# Mutations at the interface of an antibody Fv with a DUF721 protein

Target, a DUF721 domain-containing protein from Bacteroidota: MRRNKTITLGEALSDLIREYRLGPGLKEATVIGIWESIAGKVITARTKKTYLKDGVLHIYLTSSVVRNELMMLRESLKAQINSRAGEEVIREIMLH

Starting antibody Fv: VH: EVQLVESGGGLVQPKGSLKLSCAASGFTISDSEMNWVRQAPGKGLEWVARINDKIVNYATYYADSVKDRFTISRDDSQSMLYLQMNNLKTEDTAMYYCVRHKYGSLSEGFRYDAEYWGQGTLVTVSA VL: DIQMTQSTSSLSASLGDRVTISCRASQDIYDLLNWYQQKPDGTVKVLIYYASNLASGVPSRFSGSGSGTDYSLTISNLEQEDIATYFCQQLYRRHYTFGGGTKLEIK

Predicted complex (target, then binder):
Amino acid sequence: MRRNKTITLGEALSDLIREYRLGPGLKEATVIGIWESIAGKVITARTKKTYLKDGVLHIYLTSSVVRNELMMLRESLKAQINSRAGEEVIREIMLH
Amino acid sequence: EVQLVESGGGLVQPKGSLKLSCAASGFTISDSEMNWVRQAPGKGLEWVARINDKIVNYATYYADSVKDRFTISRDDSQSMLYLQMNNLKTEDTAMYYCVRHKYGSLSEGFRYDAEYWGQGTLVTVSA
Amino acid sequence: DIQMTQSTSSLSASLGDRVTISCRASQDIYDLLNWYQQKPDGTVKVLIYYASNLASGVPSRFSGSGSGTDYSLTISNLEQEDIATYFCQQLYRRHYTFGGGTKLEIK
């Protein structure tokens, strides 16, 4: 291994996650953590479950009002999640 | 109300090193992505580097112009951001700003984020 | 890297005017674009988050619009305090690049 430089490590870690898919559980936990940070306490409290499968982030909500509001934001939320992850970790959000 | 104070700037010769610090007073930076932005005299703003929060394992990114020479780091327990600058060049002469991007949430009334800038610290690289 | 282009580097207008400043991205950035104001004393302040969301404490005469690759900042009813340089910045990819800036002057 060439020198352990942290500046190249940041990019290498992003490439490594993408290239090796460091396990579905680790990627899923990161995506869910980002989503919950964006959603905040009120929306998270109205969420039954959240999981990532085949690039689709599935979010089950207990409130039809919250679900309808999030429908209008899906493309923006997708972009924000991927930007915060530093790469394309989801291709779609599915609200239930 | 949020205060970020940069320090560590000064005059340095080419190939020299400096370490910049940014202190956050009165709050923690743990919920924030931290950035360095610079502005050369008479020029526009240039993004230099960023370090994200724990959710994404403190991922770091650097502008191509500084990659392999600069290292961004943070100490959340002391609310400090750092920029280690090595092998400095005359084109690195600039005012360096500490920028905090505090992540908001949809639950907070659809205001997403807040961003705070320090006053800057001047780095002059001159023979 | 995503290149951000502000085609107008300097703009002159009268008090009370409506002014529009443009910013173009080299690829789709999905509304992940902020607008900043830099006053002549060097202080920098965010005006708009994510293309259209007005930052706290910013007067409502500022607004942002656009999508895809084309974005705009509009200042209605221009005031003396709006003398500044305005920058866009994309926050979509790893490198958060700025536009070149548009300097606004009052006639």
């Amino acid at each position: 291994m060439r020198r352990n430089k942290t500046i190249t490590l940041g990019e290498a870690l992003s490439d490594l996650i993408r290239e090796y898919r460091l396990g579905p559980g680790l990627k899923e936990a990161t995506v869910i953590g980002i989503w919950e940070s964006i959603a905040g306490k009120v929306i998270t409290a109205r969420t039954k479950k959240t999981y990532l499968k085949d690039g689709v982030l599935h979010i089950y909500l207990t409130s039809s009002v919250v679900r309808n509001e999030l429908m209008m934001l899906r493309e923006s939320l997708k972009a924000q999640i991927n930007s915060r992850a530093g790469e394309e970790v989801i291709r779609e959000i599915m609200l239930h | 109300e949020v205060q970020l104070v940069e320090s560590g700037g000064g005059l340095v010769q080419p190939k020299g090193s400096l370490k910049l610090s940014c202190a956050a007073s009165g709050f923690t930076i743990s919920d924030s992505e931290m950035n360095w932005v610079r502005q050369a005299p008479g020029k526009g703003l240039e993004w230099v580097a960023r370090i994200n929060d724990k959710i994404v394992n403190y991922a770091t990114y650097y502008a191509d112009s500084v990659k392999d020479r600069f290292t961004i780091s943070r100490d959340d327990s002391q609310s400090m951001l750092y920029l280690q600058m090595n092998n400095l060049k005359t084109e690195d002469t600039a005012m360096y700003y500490c920028v905090r991007h505090k992540y908001g949430s949809l639950s907070e009334g659809f205001r997403y984020d807040a961003e705070y800038w320090g006053q800057g610290t001047l780095v002059t690289v001159s023979a | 890297d995503i290149q951000m282009t502000q085609s107008t580097s300097s703009l002159s207008a009268s008090l009370g005017d409506r002014v529009t400043i443009s910013c173009r991205a080299s690829q789709d950035i999905y509304d992940l674009l902020n607008w900043y104001q830099q006053k002549p004393d060097g202080t920098v302040k965010v005006l708009i988050y994510y293309a259209s969301n007005l930052a706290s404490g910013v007067p409502s005469r500022f607004s942002g619009s656009g999508s895809g690759t084309d974005y705009s900042l509009t200042i209605s009813n221009l005031e003396q305090e709006d003398i500044a340089t305005y920058f866009c910045q994309q926050l979509y990819r790893r490198h958060y690049t700025f536009g070149g800036g548009t300097k606004l002057e009052i006639k």

The site was largely helical. In the starting model, the heavy chain (HC) met target Gly33 and Ile34 through CDR-H2 and the Ile38–Ile43 stretch through CDR-H3, and both loops reached target Arg84. The light chain (LC) contacted target Ala79, Gln80, Ser83 and Gly86.

All structures and effects on binding were computed with a predictive model, and none was measured. Binder residues are marked HC or LC and numbered sequentially along each chain. Each design was built on and compared with the reference, the best design up to that point.

## The light-chain loops and neighbouring heavy-chain contacts

With LC L91F, design 1 was predicted to form a complex about as stable as before. Both residues hydrogen-bonded to target Ser83 through their backbone, a contact that needs no particular side chain. The starting design remained the reference.

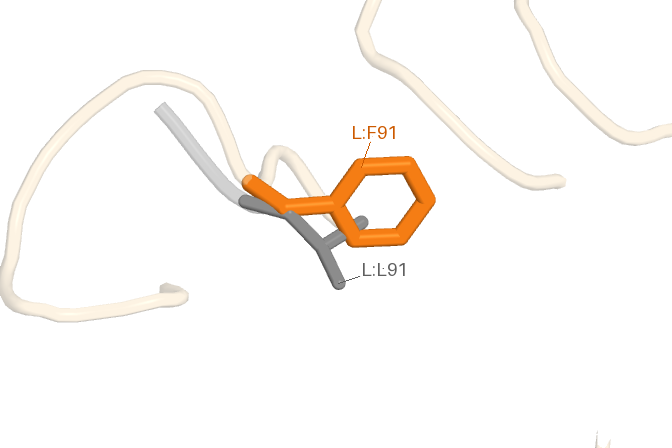
LC L91F, with the old side chain in gray and the new in orange; target residues, blue in other close-ups, were too distant to draw. In every panel, a dashed line is a polar contact in that particular model; some don't hold up in repeat predictions, and the text doesn't count them.

HC Y103W, in design 2, had little effect on predicted binding and was not kept. The larger ring still lay against target Arg84 and also reached Ser83. Elsewhere, gains such as a salt bridge from LC Arg93 to target Glu88 came with the loss of hydrogen bonds from HC Ser107 to target Val42 and Ile43.

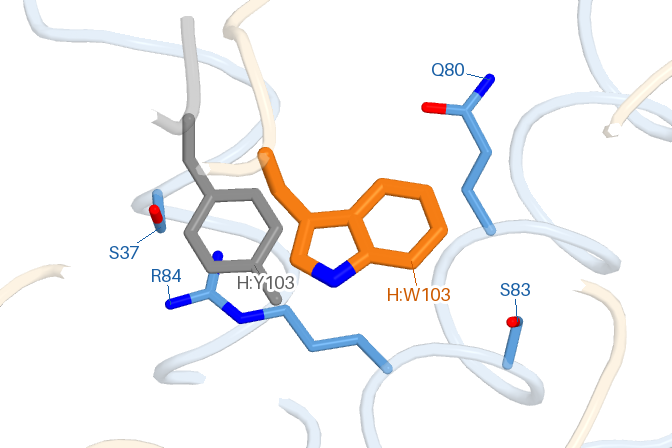
HC Y103W with target Ser37, Gln80, Ser83 and Arg84.

For design 3, carrying HC I55T, HC S105H and LC Y30I, predicted binding deteriorated. In the reference, HC Ile55 rested on target Gly33 and Ile34, HC Ser105 grazed target Ser37–Gly40, and LC Tyr30 covered target Ala79. The variant could not be placed reliably, so the loss could not be traced to any one mutation.

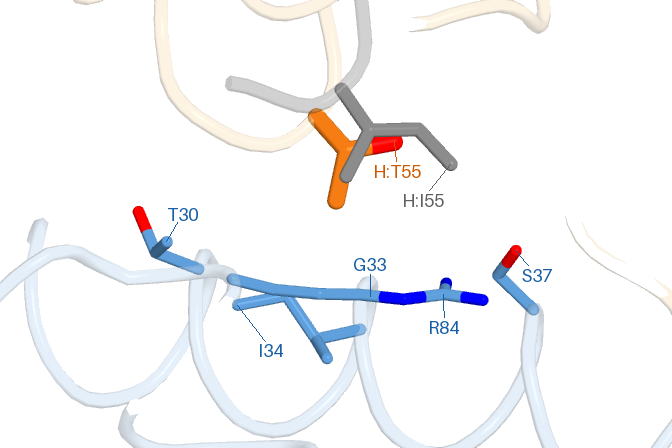
HC I55T with target Thr30, Gly33, Ile34, Ser37 and Arg84.

Swapping in HC S105M, LC L32V and LC Y92F left design 4 a weaker predicted binder. LC Leu32 had lain against target Ala79 and Gln80, and the LC Tyr92 backbone had bonded to target Ser83. A shorter valine might have fallen short of that surface, but the new pose was too uncertain to tell.

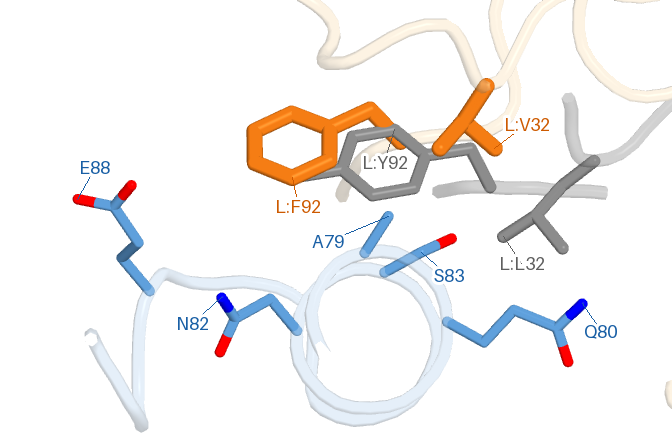
LC Y92F and L32V with target Ala79, Gln80, Asn82, Ser83 and Glu88.

## CDR-H3 and its flanking loops

With HC D53Y, S107G and Y112L, the modelled complex of design 5 was about as stable as the reference, which was retained. Position 53 lost its salt bridge to target Arg84. HC Gly107 gave up most of the serine's contacts but kept the main-chain hydrogen bond to target Ala39, while position 112 made no steady contact with either side chain. New packing of HC Val56 against target Arg84 and Ala85 may have offset the losses.

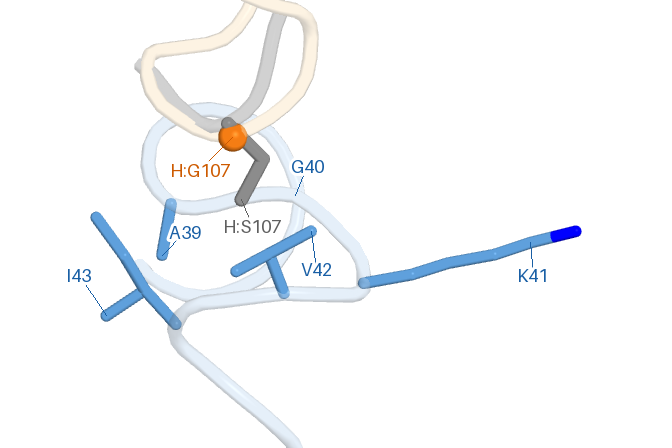
HC S107G with target Ala39 through Ile43.

HC Y103L, in design 6, weakened predicted binding. The leucine no longer lay against target Arg84 and only brushed Gln80, although HC Asn52 gained a hydrogen bond to that arginine. An aromatic ring offers arginine a broad, electron-rich face, which leucine probably could not replace.

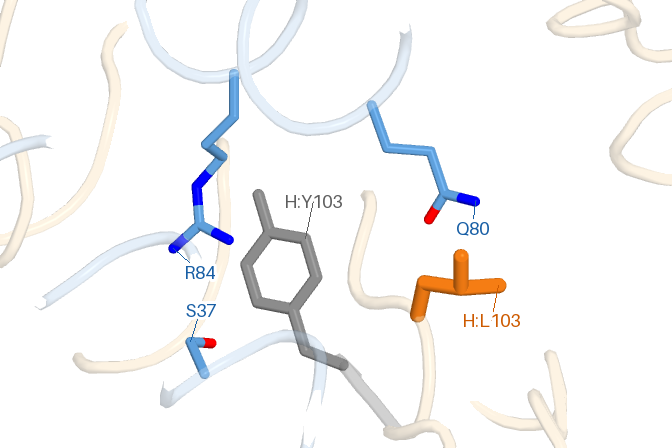
HC Y103L with target Ser37, Gln80 and Arg84.

For design 7, combining HC I55R, V56Y and L106S, predicted binding fell sharply. No dependable pose emerged. HC Ile55 and Val56 had both touched target Ile34, and HC Leu106 had nestled against target Ile38, Ala39 and Ile43. Bringing charge, bulk and a small polar group to these nonpolar patches was a plausible cause, though the effects were inseparable.

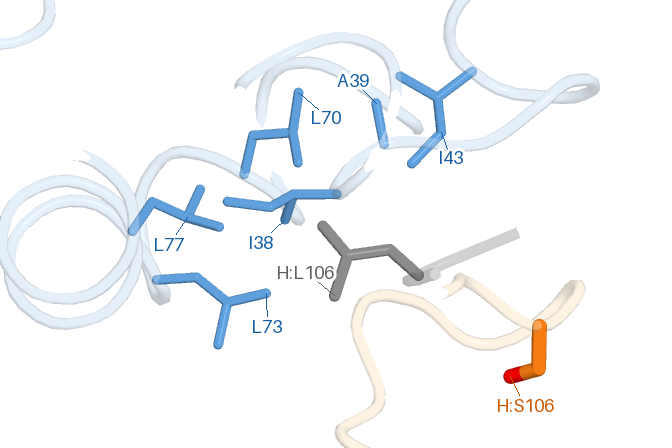
HC L106S, laid onto the earlier pose, with target Ile38, Ala39, Ile43, Leu70, Leu73 and Leu77.

Introducing LC L91H made design 8 a stronger predicted binder and the new reference. The histidine kept the same backbone hydrogen bond to target Ser83 as leucine and phenylalanine, so its own contacts did not explain the gain. The effect may have been indirect: HC Val56 now met target Ala85 and HC Phe110 met target Leu73, while LC Leu32 lost contact with target Gln80.

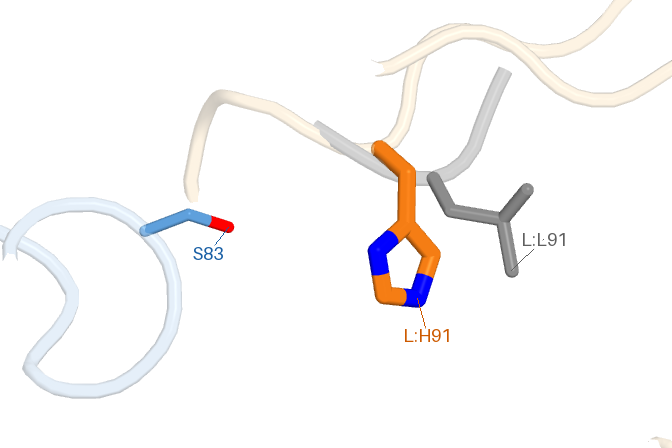
LC L91H with target Ser83.

With HC I55A, K102E and Y103W, design 9 was predicted to form a far less stable complex. Its pose was unresolved. HC Lys102 had made no steady target contact, and tryptophan at 103 had been tolerated beside target Arg84 in design 2. Trimming HC Ile55 away from target Gly33 and Ile34 was therefore a reasonable suspect, but the charge reversal could not be excluded.

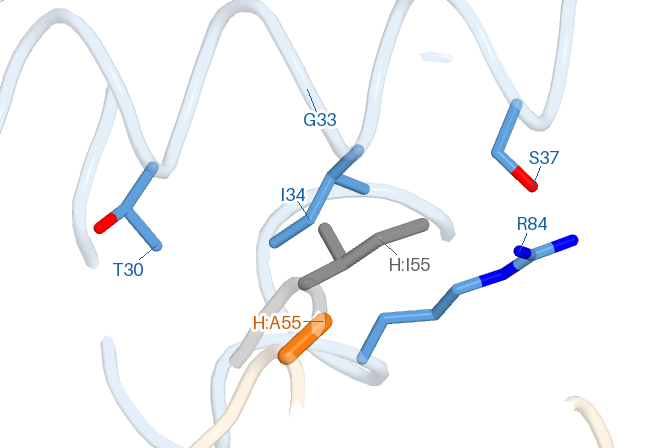
HC I55A with target Thr30, Gly33, Ile34, Ser37 and Arg84.

## CDR-H2 and the surroundings of target Arg84

HC N57R, in design 10, left predicted binding essentially unchanged and was not kept. The asparagine had only skimmed target Leu26 and Thr30, whereas the longer arginine packed against the first and hydrogen-bonded to the second. These added contacts brought no clear advantage here.

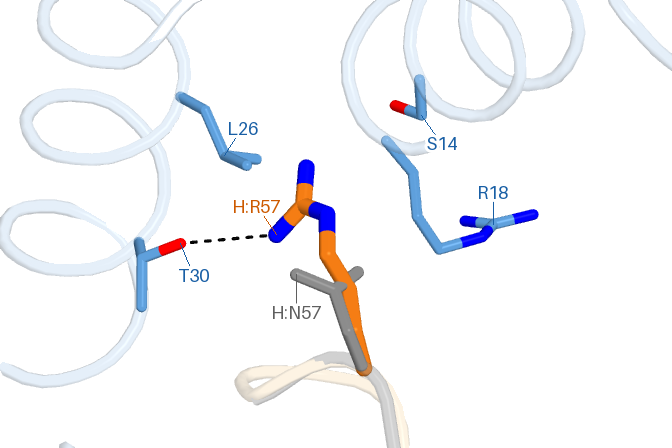
HC N57R, with the old binder laid onto the new pose, beside target Ser14, Arg18, Leu26 and Thr30.

For the HC Y103M variant, design 11, predicted binding declined. Methionine still touched target Arg84 and added Ile38, but the contacts that HC Val56 and Phe110 had gained in design 8 disappeared. Together with the leucine and tryptophan results, this suggested that the position needed an aromatic ring as well as contact with the arginine.

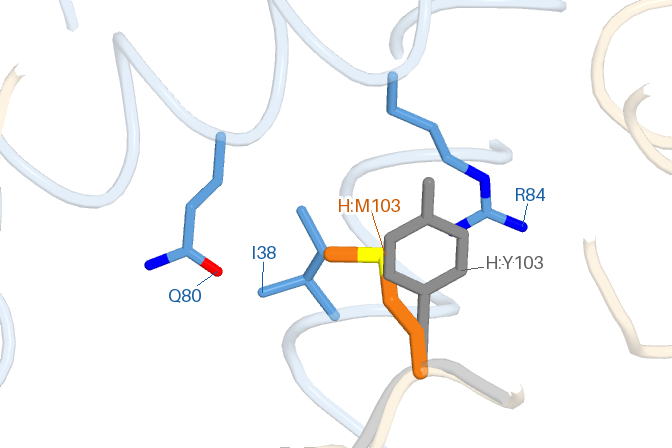
HC Y103M with target Ile38, Gln80 and Arg84.

Swapping in HC I55Y left design 12 a much weaker predicted binder. The tyrosine lay against target Ser37 in place of Gly33 and Ile34, and extra packing elsewhere did not compensate. Glycine leaves a shallow hollow on a helix, which apparently suited isoleucine better than a large ring.

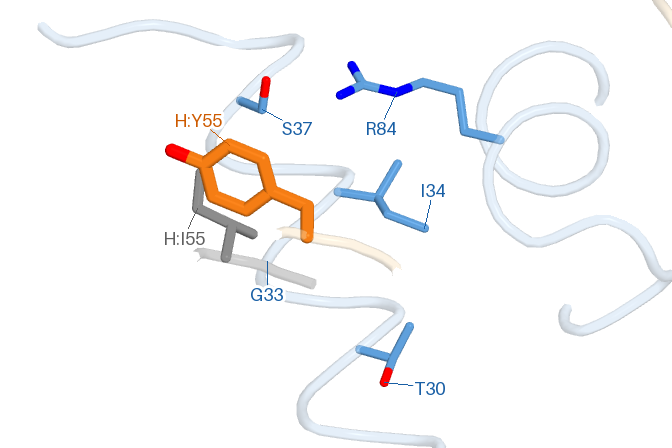
HC I55Y with target Thr30, Gly33, Ile34, Ser37 and Arg84.

With HC I55A, N57R and S105T, the modelled complex of design 13 was far less stable. The pose shifted, with HC Arg57 engaging target Leu26 and Thr30 and HC Thr105 meeting target Gly40, while HC Ala55 scarcely reached target Gly33 and Ile34. Losing the isoleucine's packing was a likely cause, although the threonine may have contributed.

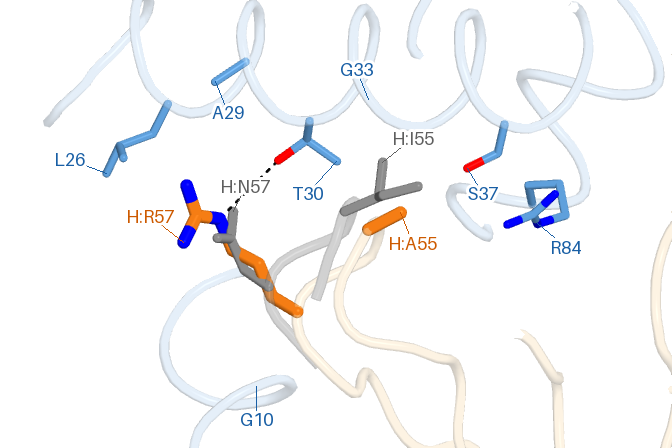
HC I55A and N57R with target residues including Leu26, Thr30, Gly33 and Ser37.

HC V56G, N57R and Y112G together improved predicted binding, and design 14 became the reference. HC Gly56 gave up the valine's contacts with target Ile34 and Ala85, HC Arg57 again engaged target Leu26 and Thr30, and position 112 still made no steady contact. New hydrogen bonds reached the target backbone, from HC Arg50 to Ser83 and Arg84 and from HC Asn52 to Ala85. Meanwhile, HC Phe110 left target Leu73, and LC Tyr92 lost its bond to target Ser83. The glycines may have let the loops settle differently, but neither was tested alone.

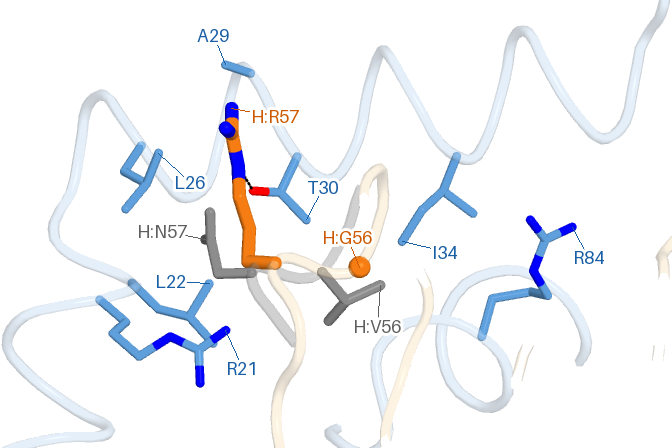
HC N57R and V56G with target residues including Leu26, Thr30, Ile34 and Arg84.

For the HC N52D variant, design 15, predicted binding deteriorated. The asparagine had hydrogen-bonded to the backbone of target Arg84 and Ala85, whereas the aspartate only grazed Arg84. The adjacent HC Asp53 also lost its salt bridge. Aspartate cannot donate hydrogen bonds as an amide does, which probably accounted for the decline.

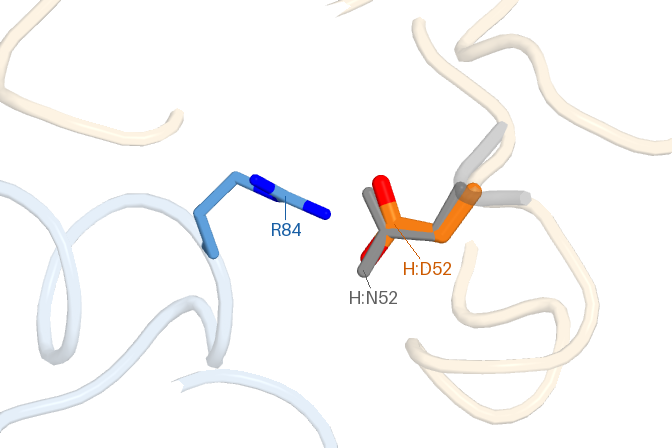
HC N52D, with the old binder laid onto the new pose, beside target Arg84.

Introducing the reversion HC R57N left design 16 a weaker predicted binder. Asparagine kept a hydrogen bond to target Thr30 but no longer packed against Leu26. HC Asn52 lost its bond to target Ala85, and HC Asp53 its salt bridge to target Arg84. Arginine thus helped here despite being neutral in design 10, perhaps by steadying a loop that now contained glycine.

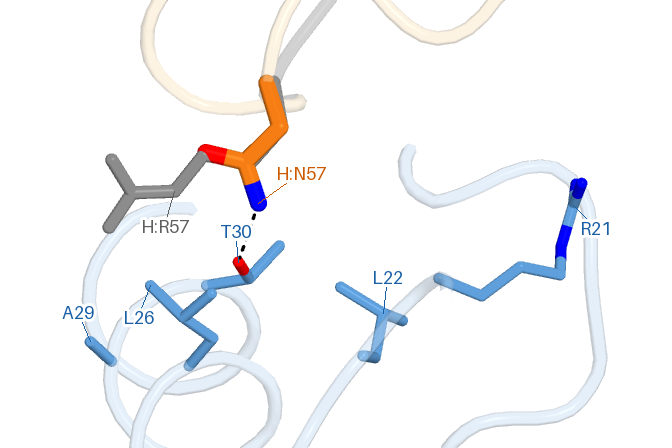
HC R57N with target Arg21, Leu22, Leu26, Ala29 and Thr30.

## The interface as a whole

Design 14 was the best overall, carrying LC L91H with HC V56G, N57R and Y112G. It was predicted to bind far better than the starting design, with moderate confidence in the modelled interface.

Final sequence: VH: EVQLVESGGGLVQPKGSLKLSCAASGFTISDSEMNWVRQAPGKGLEWVARINDKIGRYATYYADSVKDRFTISRDDSQSMLYLQMNNLKTEDTAMYYCVRHKYGSLSEGFRGDAEYWGQGTLVTVSA VL: DIQMTQSTSSLSASLGDRVTISCRASQDIYDLLNWYQQKPDGTVKVLIYYASNLASGVPSRFSGSGSGTDYSLTISNLEQEDIATYFCQQHYRRHYTFGGGTKLEIK

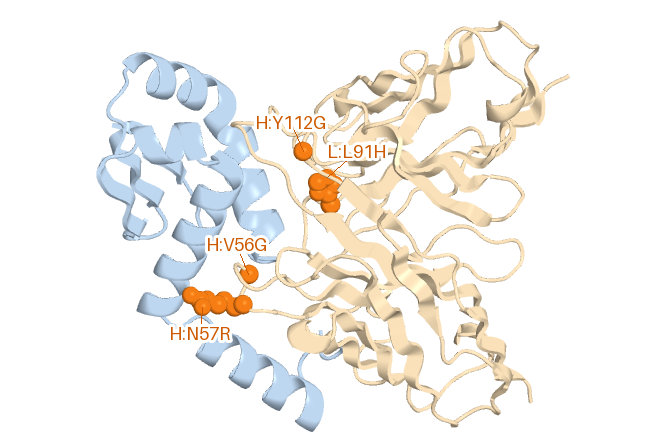
The final complex, with the target in pale blue, the binder in pale orange and side chains that differ from the start as orange spheres.

On the target's nonpolar patches, the predictions favored isoleucine at HC 55, against Gly33 and Ile34. HC Leu106 covered target Ile38, Ala39, Ile43 and Leu77, and LC Tyr30 and Leu32 lay against target Ala79, although these three positions were mutated only in combinations.

Around target Ser83–Ala85, the predictions favored an aromatic ring at HC 103, a hydrogen-bond-donating amide at HC 52 and histidine at LC 91, with HC Arg50 supplying further bonds to the target backbone. Arginine at HC 57, reaching target Leu26 and Thr30, was favored when accompanied by glycines at HC 56 and 112.

The clearest changes to avoid were a bulky ring at HC 55, a non-aromatic side chain at HC 103 and aspartate at HC 52. Every combination that altered HC Ile55 or Ser105 was also disfavored, though the serine's own role was never isolated.